# Mutating an antibody Fv against a Fibrobacter glycosyl transferase

The starting design was an antibody Fv set against a family 2 glycosyl transferase from Fibrobacter, or possibly just one domain of it.

Target sequence: MISVCMATYNGAKFIREQLKSILLQLSLEDEVIISDDSSTDNTIEIIKSFHDHRIQLFEKKHHSFSHL

Starting design: VH: EVQLQQSGTVLARPGASVKMSCEASGYTFTDDFVHWLKKRPGQGLEWIGTIFTYNGQTSYNQRFKGKAKLTAVTSTSTAYMELSSLTNEDSAVYYCTRNLLFGESPTAKIYWGQGTTLTVSS VL: DIQMTQTTSSLSASLGDRVTISCRASQDINGKLTWYQQKPDGTVKLLIYYADTLASGVPSRFSGSGSGTDYSLTISNLEQEDVANYFCQQTYKLPFTFGGGTKLEIK

Folding the sequences together gives this model.
Amino acid sequence: MISVCMATYNGAKFIREQLKSILLQLSLEDEVIISDDSSTDNTIEIIKSFHDHRIQLFEKKHHSFSHL
Amino acid sequence: EVQLQQSGTVLARPGASVKMSCEASGYTFTDDFVHWLKKRPGQGLEWIGTIFTYNGQTSYNQRFKGKAKLTAVTSTSTAYMELSSLTNEDSAVYYCTRNLLFGESPTAKIYWGQGTTLTVSS
Amino acid sequence: DIQMTQTTSSLSASLGDRVTISCRASQDINGKLTWYQQKPDGTVKLLIYYADTLASGVPSRFSGSGSGTDYSLTISNLEQEDVANYFCQQTYKLPFTFGGGTKLEIK
Repeated sequence: MISVCMATYNGAKFIREQLKSILLQLSLEDEVIISDDSSTDNTIEIIKSFHDHRIQLFEKKHHSFSHL
Repeated sequence: EVQLQQSGTVLARPGASVKMSCEASGYTFTDDFVHWLKKRPGQGLEWIGTIFTYNGQTSYNQRFKGKAKLTAVTSTSTAYMELSSLTNEDSAVYYCTRNLLFGESPTAKIYWGQGTTLTVSS
Repeated sequence: DIQMTQTTSSLSASLGDRVTISCRASQDINGKLTWYQQKPDGTVKLLIYYADTLASGVPSRFSGSGSGTDYSLTISNLEQEDVANYFCQQTYKLPFTFGGGTKLEIK
């Protein structure tokens, strides 16, 4: 089992091709762990649309807005 | 339009084998997951296994290892499932589903076949 | 294996109603929850993926919510065409597992 870790921030222009390239190299038992640093473009929407169980998306919230 | 057509109803005897098909039309069939599911009356769906059509990799639910064998032929856009050593417990409706992973336009597309009914009786 | 539970197996409601269908996972599935609609003719359609994202072509009166172990599908302004079986699937961990379904009928 291989786990690929990647961080994303406002990467909508590139994430589709980057993620596709990684996923084609992995087995069905492997995973891609994505830590998104509060993207404001379509990055998160694109990641969710892959419908690939191997993707584990974690959306990061900044502590500087801590009254939330 | 994308469509999944599964092969017809099967009547089989215990101990036999059956091979059923799931044919896609309306898109290029090279980069998707094909999932196979079992539905028995009064029970929820069970995942049997998955084949990745890009490279032919398979992953099976442990409960179906040795029971099911998944293959795919990309030139005809057809996935196959073979069930062996049939028993009455294999009588069910079997579905294929397909996820398009890398199309330019359609995001969030998961397609279902109509199901294949298998009846195993002595 | 992750067990998916839909405790309500059937539900009867009136046109125009708002209904909520629940799905519970036996462990945290990090929002990797999908909702399907199976019409009486047997055809199955994707409604919601990643817990709350509406699939293309699905009317906005459908919505999803939840996190962790508890998830819900809400149908607002119920229409006759909404008569169907609704079931959830987790895609967090193999083996994929499904809820038992909730059949929705109109009074």

Heavy and light chain residues carry the prefixes H: and L:, while residues without a prefix belong to the target. Numbering runs sequentially along each chain rather than following an antibody scheme. All structures and binding changes here were predicted computationally, and none was confirmed by measurement.

The heavy chain's CDR-H2 lay against target L24 and the loop holding S27, L28 and E29. CDR-H3 reached the helical residues K20, L24 and F50, as well as H51 in a second loop. The light chain met K48, H51, H53 and the strand from I55 to L57. Each trial was built on the best design so far, the incumbent, and compared with it.

## Trial 1: H:L101P

H:L101, in CDR-H3, only grazed target F50 and D52. With proline in its place, predicted affinity held about level, and the incumbent stayed.

The proline made no lasting contact, while H:D31 gained a salt bridge to K20 and H:F102 reached L23. The leucine probably contributed little here, or those gains offset its loss.

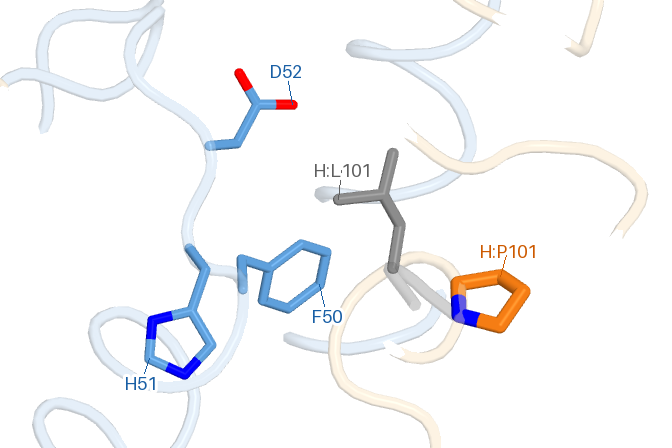
H:L101P beside target F50, H51 and D52, with the old side chain gray, the new one orange and the target's residues blue. These views use one predicted model apiece and draw its polar contacts as dashes; a bond that most other predictions lack is treated as absent in the text.

## Trial 2: L:L94S

L:L94, in CDR-L3, rested against target H53. The L:L94S form was predicted to grip the target far less tightly and was dropped.

No reliable binding arrangement emerged. Serine is small and polar, so it plausibly removed nonpolar surface that the histidine ring needed to lean on.

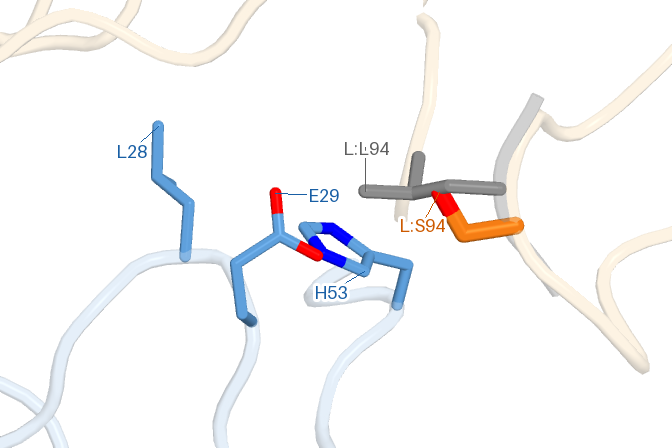
L:L94S near target L28, E29 and H53, with the variant laid onto the earlier pose.

## Trial 3: H:Y54I, H:S59L and L:L94Y

In CDR-H2, H:Y54 lay against target L24, and H:S59 touched L28 while hydrogen bonding to E29. L:L94 contacted H53. Following the three mutations, predicted binding was sharply reduced, and none was kept.

The variant could not be placed with confidence. Leucine cannot make the serine's hydrogen bond, and tyrosine might crowd H53, but the blame cannot be divided.

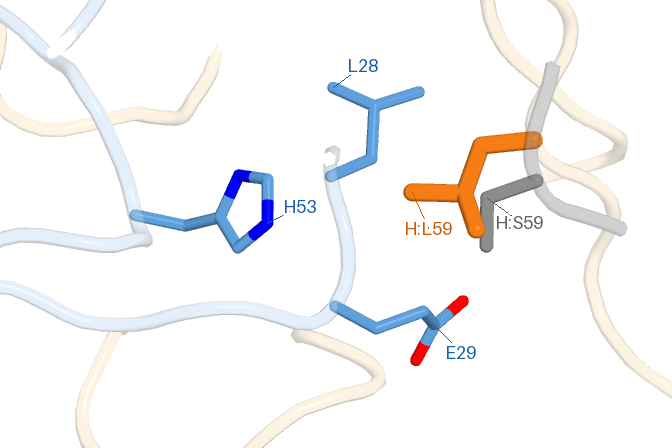
H:S59L near target L28, E29 and H53, with the variant laid onto the earlier pose.

## Trial 4: H:F33R, H:F52M and L:F96L

Three phenylalanines changed: H:F33 in CDR-H1 touched target L28 and D52, H:F52 in CDR-H2 touched L24, and L:F96 in CDR-L3 touched H53. The short version of the prediction: likely much worse binding, so the incumbent stood.

No convincing complex formed. Removing so much aromatic surface while putting a charge beside L28 may have disrupted the packing, though no single cause was isolated.

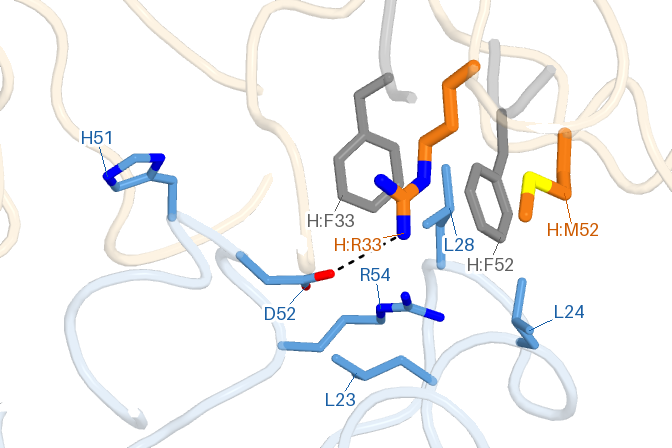
H:F33R and H:F52M among target residues including L24, L28 and D52.

## Trial 5: H:F33L

This time H:F33, the neighbor of target L28 and D52, changed alone. H:F33L improved predicted binding and became the incumbent.

The leucine kept the contact with D52 and gave up L28, which H:F52 picked up. A smaller side chain that was still nonpolar may have let the surrounding residues settle more comfortably.

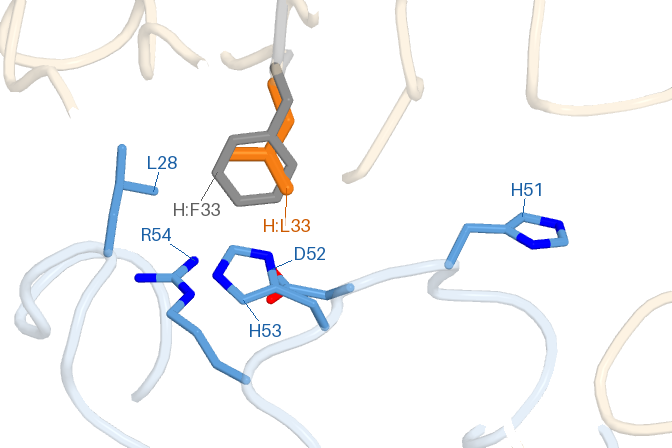
H:F33L with target L28 and the loop from H51 to R54.

## Trial 6: H:Q57D

H:Q57, in CDR-H2, sat against target S27 and hydrogen bonded to the backbone of L28. Variant H:Q57D behaved as a badly compromised binder in the prediction and was set aside.

The Fv took up a different pose, in which the aspartate had no stable partner. The shorter, charged side chain may have held the loop less securely in this background, but the contacts do not explain the move.

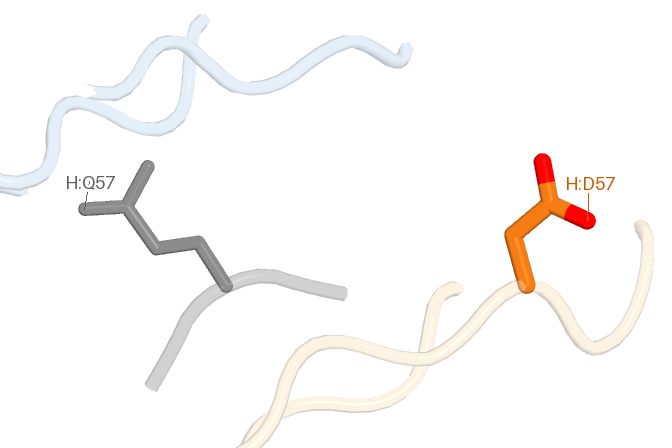
H:Q57D with the old binder laid onto the new pose and no target residue close enough to draw.

## Trial 7: H:S59R

H:S59 contacted target L28 and offered its hydroxyl to E29. As a result of H:S59R, predicted affinity decreased, and the serine stayed.

The arginine touched both residues and formed a salt bridge with E29. Such a pair can look attractive yet fail to repay the cost of stripping water from its charges and pinning down a long side chain, which may have happened here.

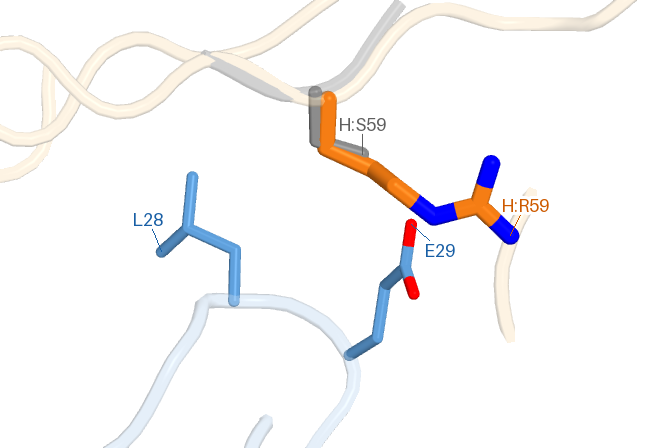
H:S59R beside target L28 and E29.

## Trial 8: L:N30E, L:Y50T and L:F96L

L:N30, in CDR-L1, hydrogen bonded to the backbone of target L57. L:Y50, in CDR-L2, lay along K48, and L:F96 met H53. The triple mutant was expected to grip the target much more weakly and was discarded.

Its position on the target was uncertain. Glutamate lacks asparagine's side-chain hydrogen bond donor, and the other mutations each removed a ring, so several supports may have gone together.

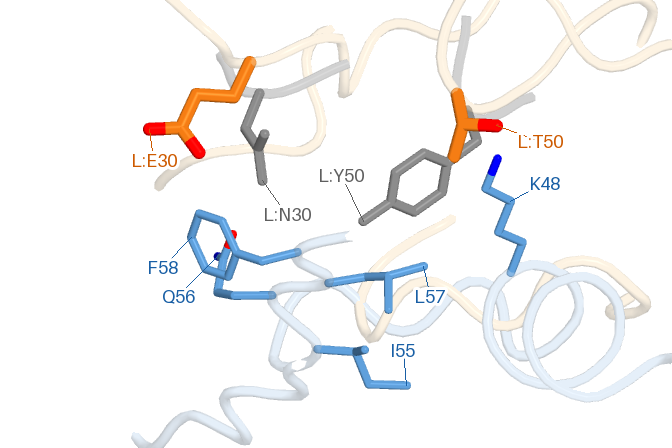
L:Y50T and L:N30E near target K48 and I55 to F58, with the variant laid onto the earlier pose.

## Trial 9: H:Q57D, H:A108P and L:K32Q

H:Q57 held target S27 and the L28 backbone. H:A108, in CDR-H3, had touched H51 at the start but made no consistent contact in the incumbent. L:K32, in CDR-L1, hydrogen bonded to the backbone of H53 and I55. Following these mutations, predicted binding was enhanced, and all three entered the new incumbent.

This time H:D57 preserved the glutamine's contacts. H:P108 nestled against S49 and H51, while L:Q32 only brushed H53, I55 and Q56. H:S59 added packing against E29, and L:T34 replaced L:Y49 against H51.

Proline may have steadied CDR-H3, but no mutation can take the credit alone. The contrast with trial 6 suggests that the aspartate's effect depended on its company.

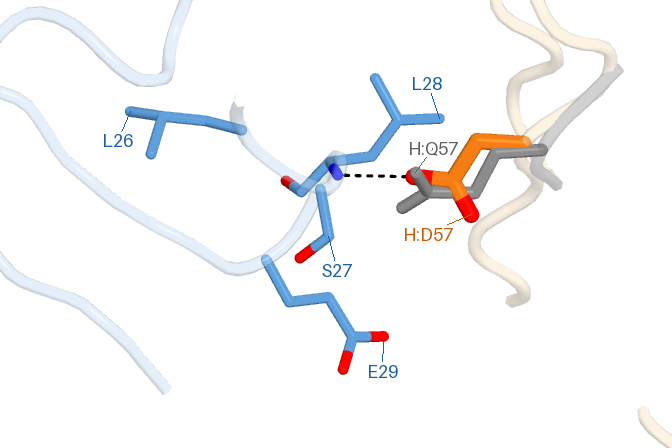
H:Q57D beside the target loop from L26 to E29.

## Trial 10: H:D57R, L:Y92V and L:L94I

H:D57 engaged target S27 and the L28 backbone. In CDR-L3, L:Y92 lay against Q56 and bonded to it through its own backbone, while L:L94 touched H53. In short, the prediction was far worse binding, and the incumbent remained.

The arginine stayed against S27 but moved its hydrogen bond to the L26 backbone. Valine kept only the backbone bond to Q56, and isoleucine touched L28, E29 and H53. H:F52 traded L24 for R54, and H:S59 and H:L101 lost packing on E29 and D52. New contacts with K20 and E45 apparently could not compensate for this rearrangement.

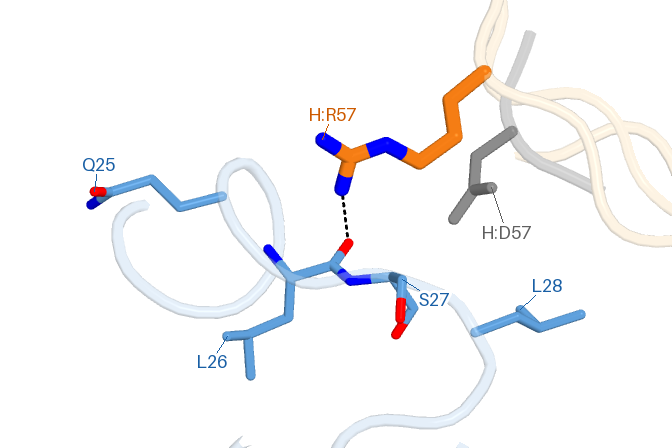
H:D57R beside target Q25, L26, S27 and L28.

## Trial 11: H:N99Q, L:N30L and L:T91S

H:N99, in CDR-H3, hydrogen bonded to the backbone of target F50 and H51. L:N30 bonded to the L57 backbone and touched F58, while L:T91, in CDR-L3, skimmed H51 and H53. Together the mutations weakened predicted binding and were rejected.

Glutamine retained the backbone bonds and added packing on H51, serine remained peripheral, and L:Q32 gained a bond to Q56. Leucine kept F58 but lost the L57 bond, a plausible though unisolated cause.

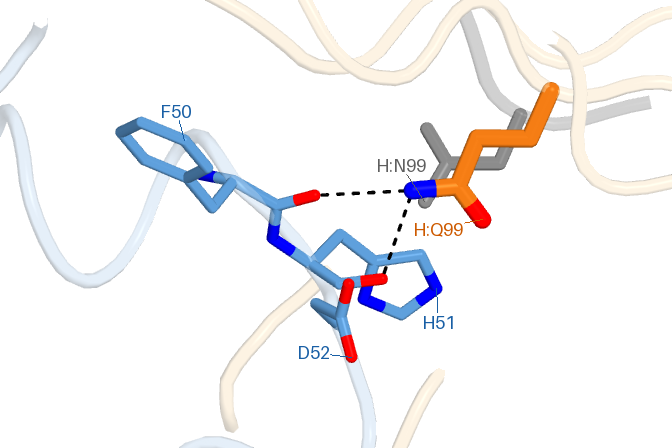
H:N99Q beside target F50, H51 and D52.

## Trial 12: H:D57E, H:G103T and H:I110D

H:D57 contacted target S27 and the L28 backbone. In CDR-H3, the backbone of H:G103 bonded to R16, and H:I110 leaned on H51. The variant was modelled as a poorer binder and was not carried forward.

Glutamate and threonine preserved the old contacts, with glutamate adding packing on L28, though H:S59 lost its packing on E29. Both H:D110 and L:T34 now hydrogen bonded to H51 instead of packing against it. That histidine may prefer nonpolar cover, although the other mutations could have contributed.

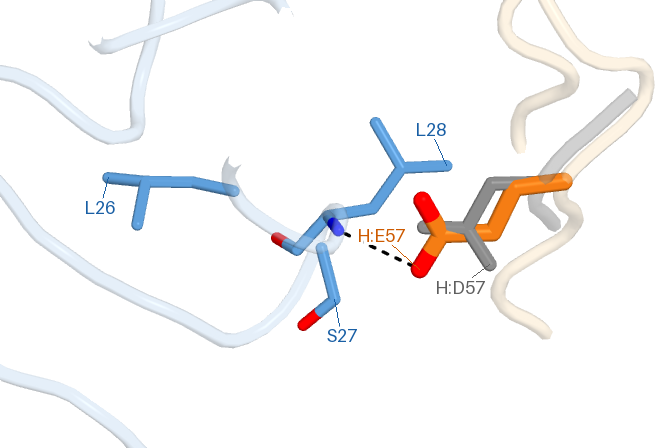
H:D57E beside target L26, S27 and L28.

## Trial 13: L:T34G, L:Y50R and L:F96Y

L:T34, in CDR-L1, supported target H51, L:Y50 lay along K48, and L:F96 met H53. As a result of the three mutations, computed affinity fell steeply, leaving the incumbent in place.

No dependable pose was found. Glycine removed a side chain beside H51 and arginine put a positive charge near a lysine, either of which could have hurt.

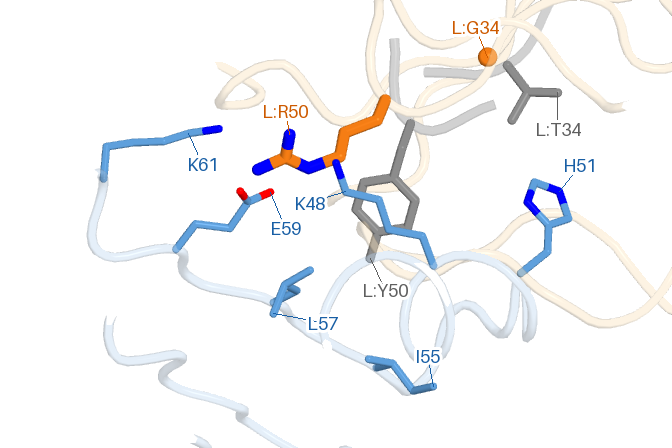
L:Y50R and L:T34G near target residues including K48 and H51, with the variant laid onto the earlier pose.

## Trial 14: L:F96Y

Here L:F96, resting on target H53, gained a hydroxyl with no accompanying mutation. The L:F96Y form was predicted to hold the target less tightly, so phenylalanine stayed.

Tyrosine kept the packing and added a hydrogen bond to H53. However, L:T34 switched from packing on H51 to hydrogen bonding, and H:S59 lost packing on E29, as in trial 12. Accommodating the hydroxyl may have disturbed the wider fit.

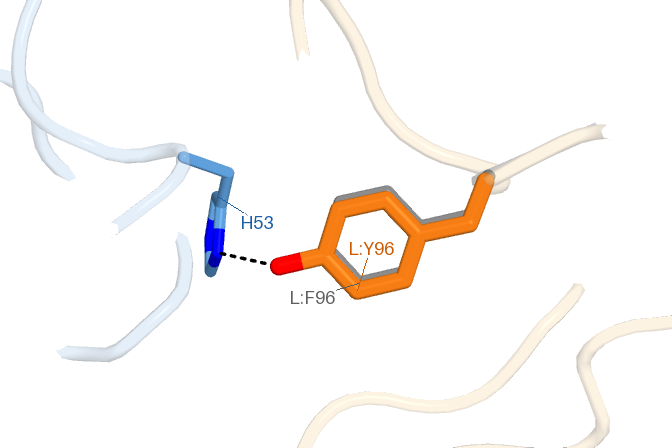
L:F96Y beside target H53.

## Trial 15: H:P106L

H:P106, in CDR-H3, made only glancing contact with target E45 and S49. Following H:P106L, predicted binding was enhanced, and this variant took over as incumbent.

Leucine packed against E45 and I46 on the target helix. Its longer nonpolar side chain probably covered surface that proline could not reach.

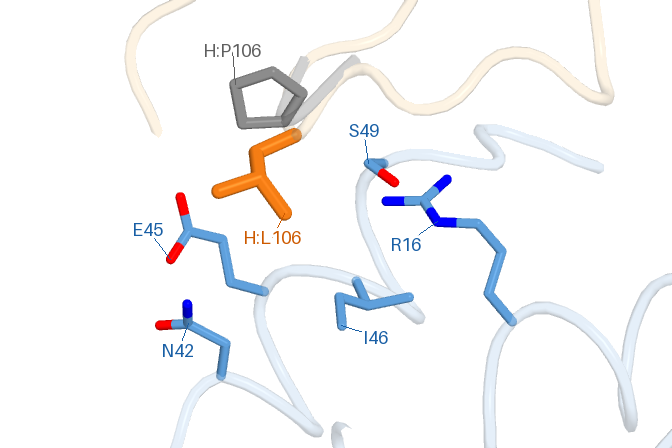
H:P106L near target R16, N42, E45, I46 and S49.

## Trial 16: H:F102Y, H:S105N and L:Y92M

H:F102 sat among target K20, L23, L24 and F50. H:S105, also in CDR-H3, bonded through its backbone to R16, and L:Y92 both bonded to and packed on Q56. The predicted verdict: likely worse binding, with nothing carried forward.

The backbone bonds survived, but methionine lost the packing on Q56 and H:Y102 retained only K20. A hydroxyl probably suited this hydrophobic patch poorly, though it was not tested alone.

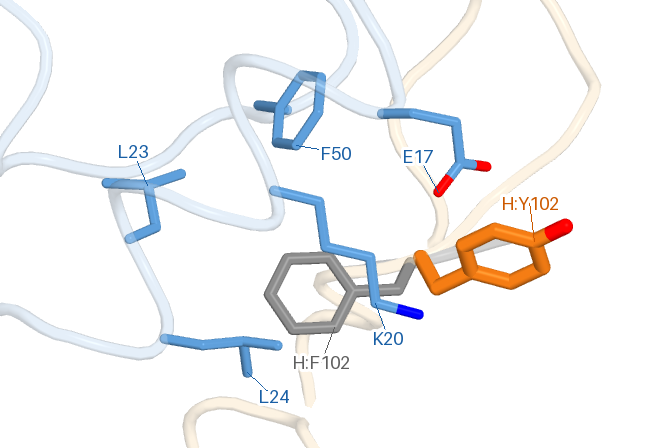
H:F102Y near target E17, K20, L23, L24 and F50.

## Trial 17: H:L106R

H:L106 lay against target E45 and I46. H:L106R greatly weakened predicted binding, and the leucine was retained.

The variant had no trustworthy pose. Although E45 offered an opposite charge, arginine probably covered I46 poorly and may have been repelled by nearby R16.

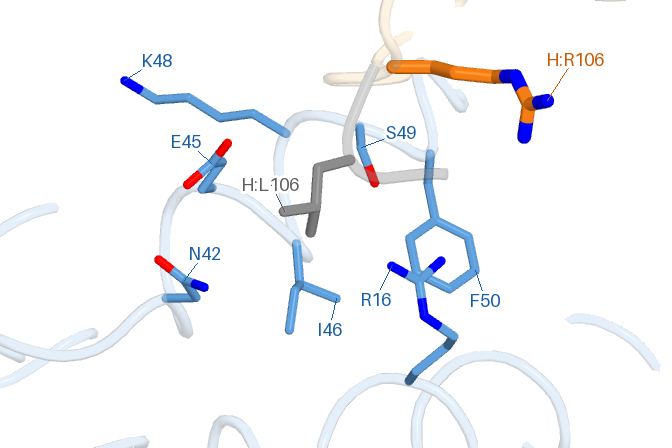
H:L106R near target residues including R16, E45 and I46, with the variant laid onto the earlier pose.

## The resulting design and what the target wants

The best design came from trial 15 and carried H:F33L, H:Q57D, H:P106L, H:A108P and L:K32Q. It was predicted to bind far better than the start, with a confidently modelled interface.

Final design: VH: EVQLQQSGTVLARPGASVKMSCEASGYTFTDDLVHWLKKRPGQGLEWIGTIFTYNGDTSYNQRFKGKAKLTAVTSTSTAYMELSSLTNEDSAVYYCTRNLLFGESLTPKIYWGQGTTLTVSS VL: DIQMTQTTSSLSASLGDRVTISCRASQDINGQLTWYQQKPDGTVKLLIYYADTLASGVPSRFSGSGSGTDYSLTISNLEQEDVANYFCQQTYKLPFTFGGGTKLEIK

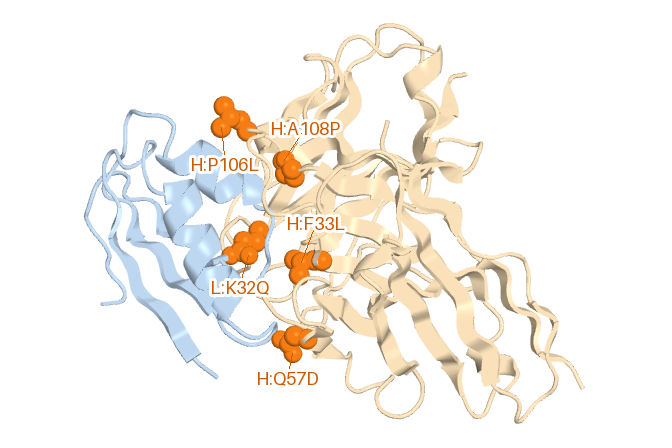
The whole final complex, with the target pale blue, the binder pale orange and side chains that differ from the start as orange spheres.

The predictions favor nonpolar cover on the target's helices: phenylalanine at H:102 against L23, L24 and F50, and leucine at H:106 against E45 and I46. H:F52 and H:Y54 covered L24, with H:F52 also reaching L28. At H:33, leucine was preferred to phenylalanine, even though it was not among the final contacts.

The target's histidines also appear to favor packing. H:P108, H:I110 and L:T34 surrounded H51, while H53 did best with leucine at L:94 and phenylalanine at L:96. Tyrosines at L:49, L:50 and L:92 covered K48 and Q56.

Compact polar residues supplied hydrogen bonds: H:N99 to the F50 and H51 backbone, L:N30 to the L57 backbone, H:S59 to E29, and H:D57 to the L28 backbone. That aspartate was favored only when it arrived with H:A108P and L:K32Q. The backbone of H:G103 and H:S105 held R16.

The predictions argue against arginine at H:59 or H:106, serine at L:94 and an added hydroxyl at L:96, with less direct evidence against one at H:102. Above all, they caution against giving up a snug nonpolar fit for an extra hydrogen bond or salt bridge.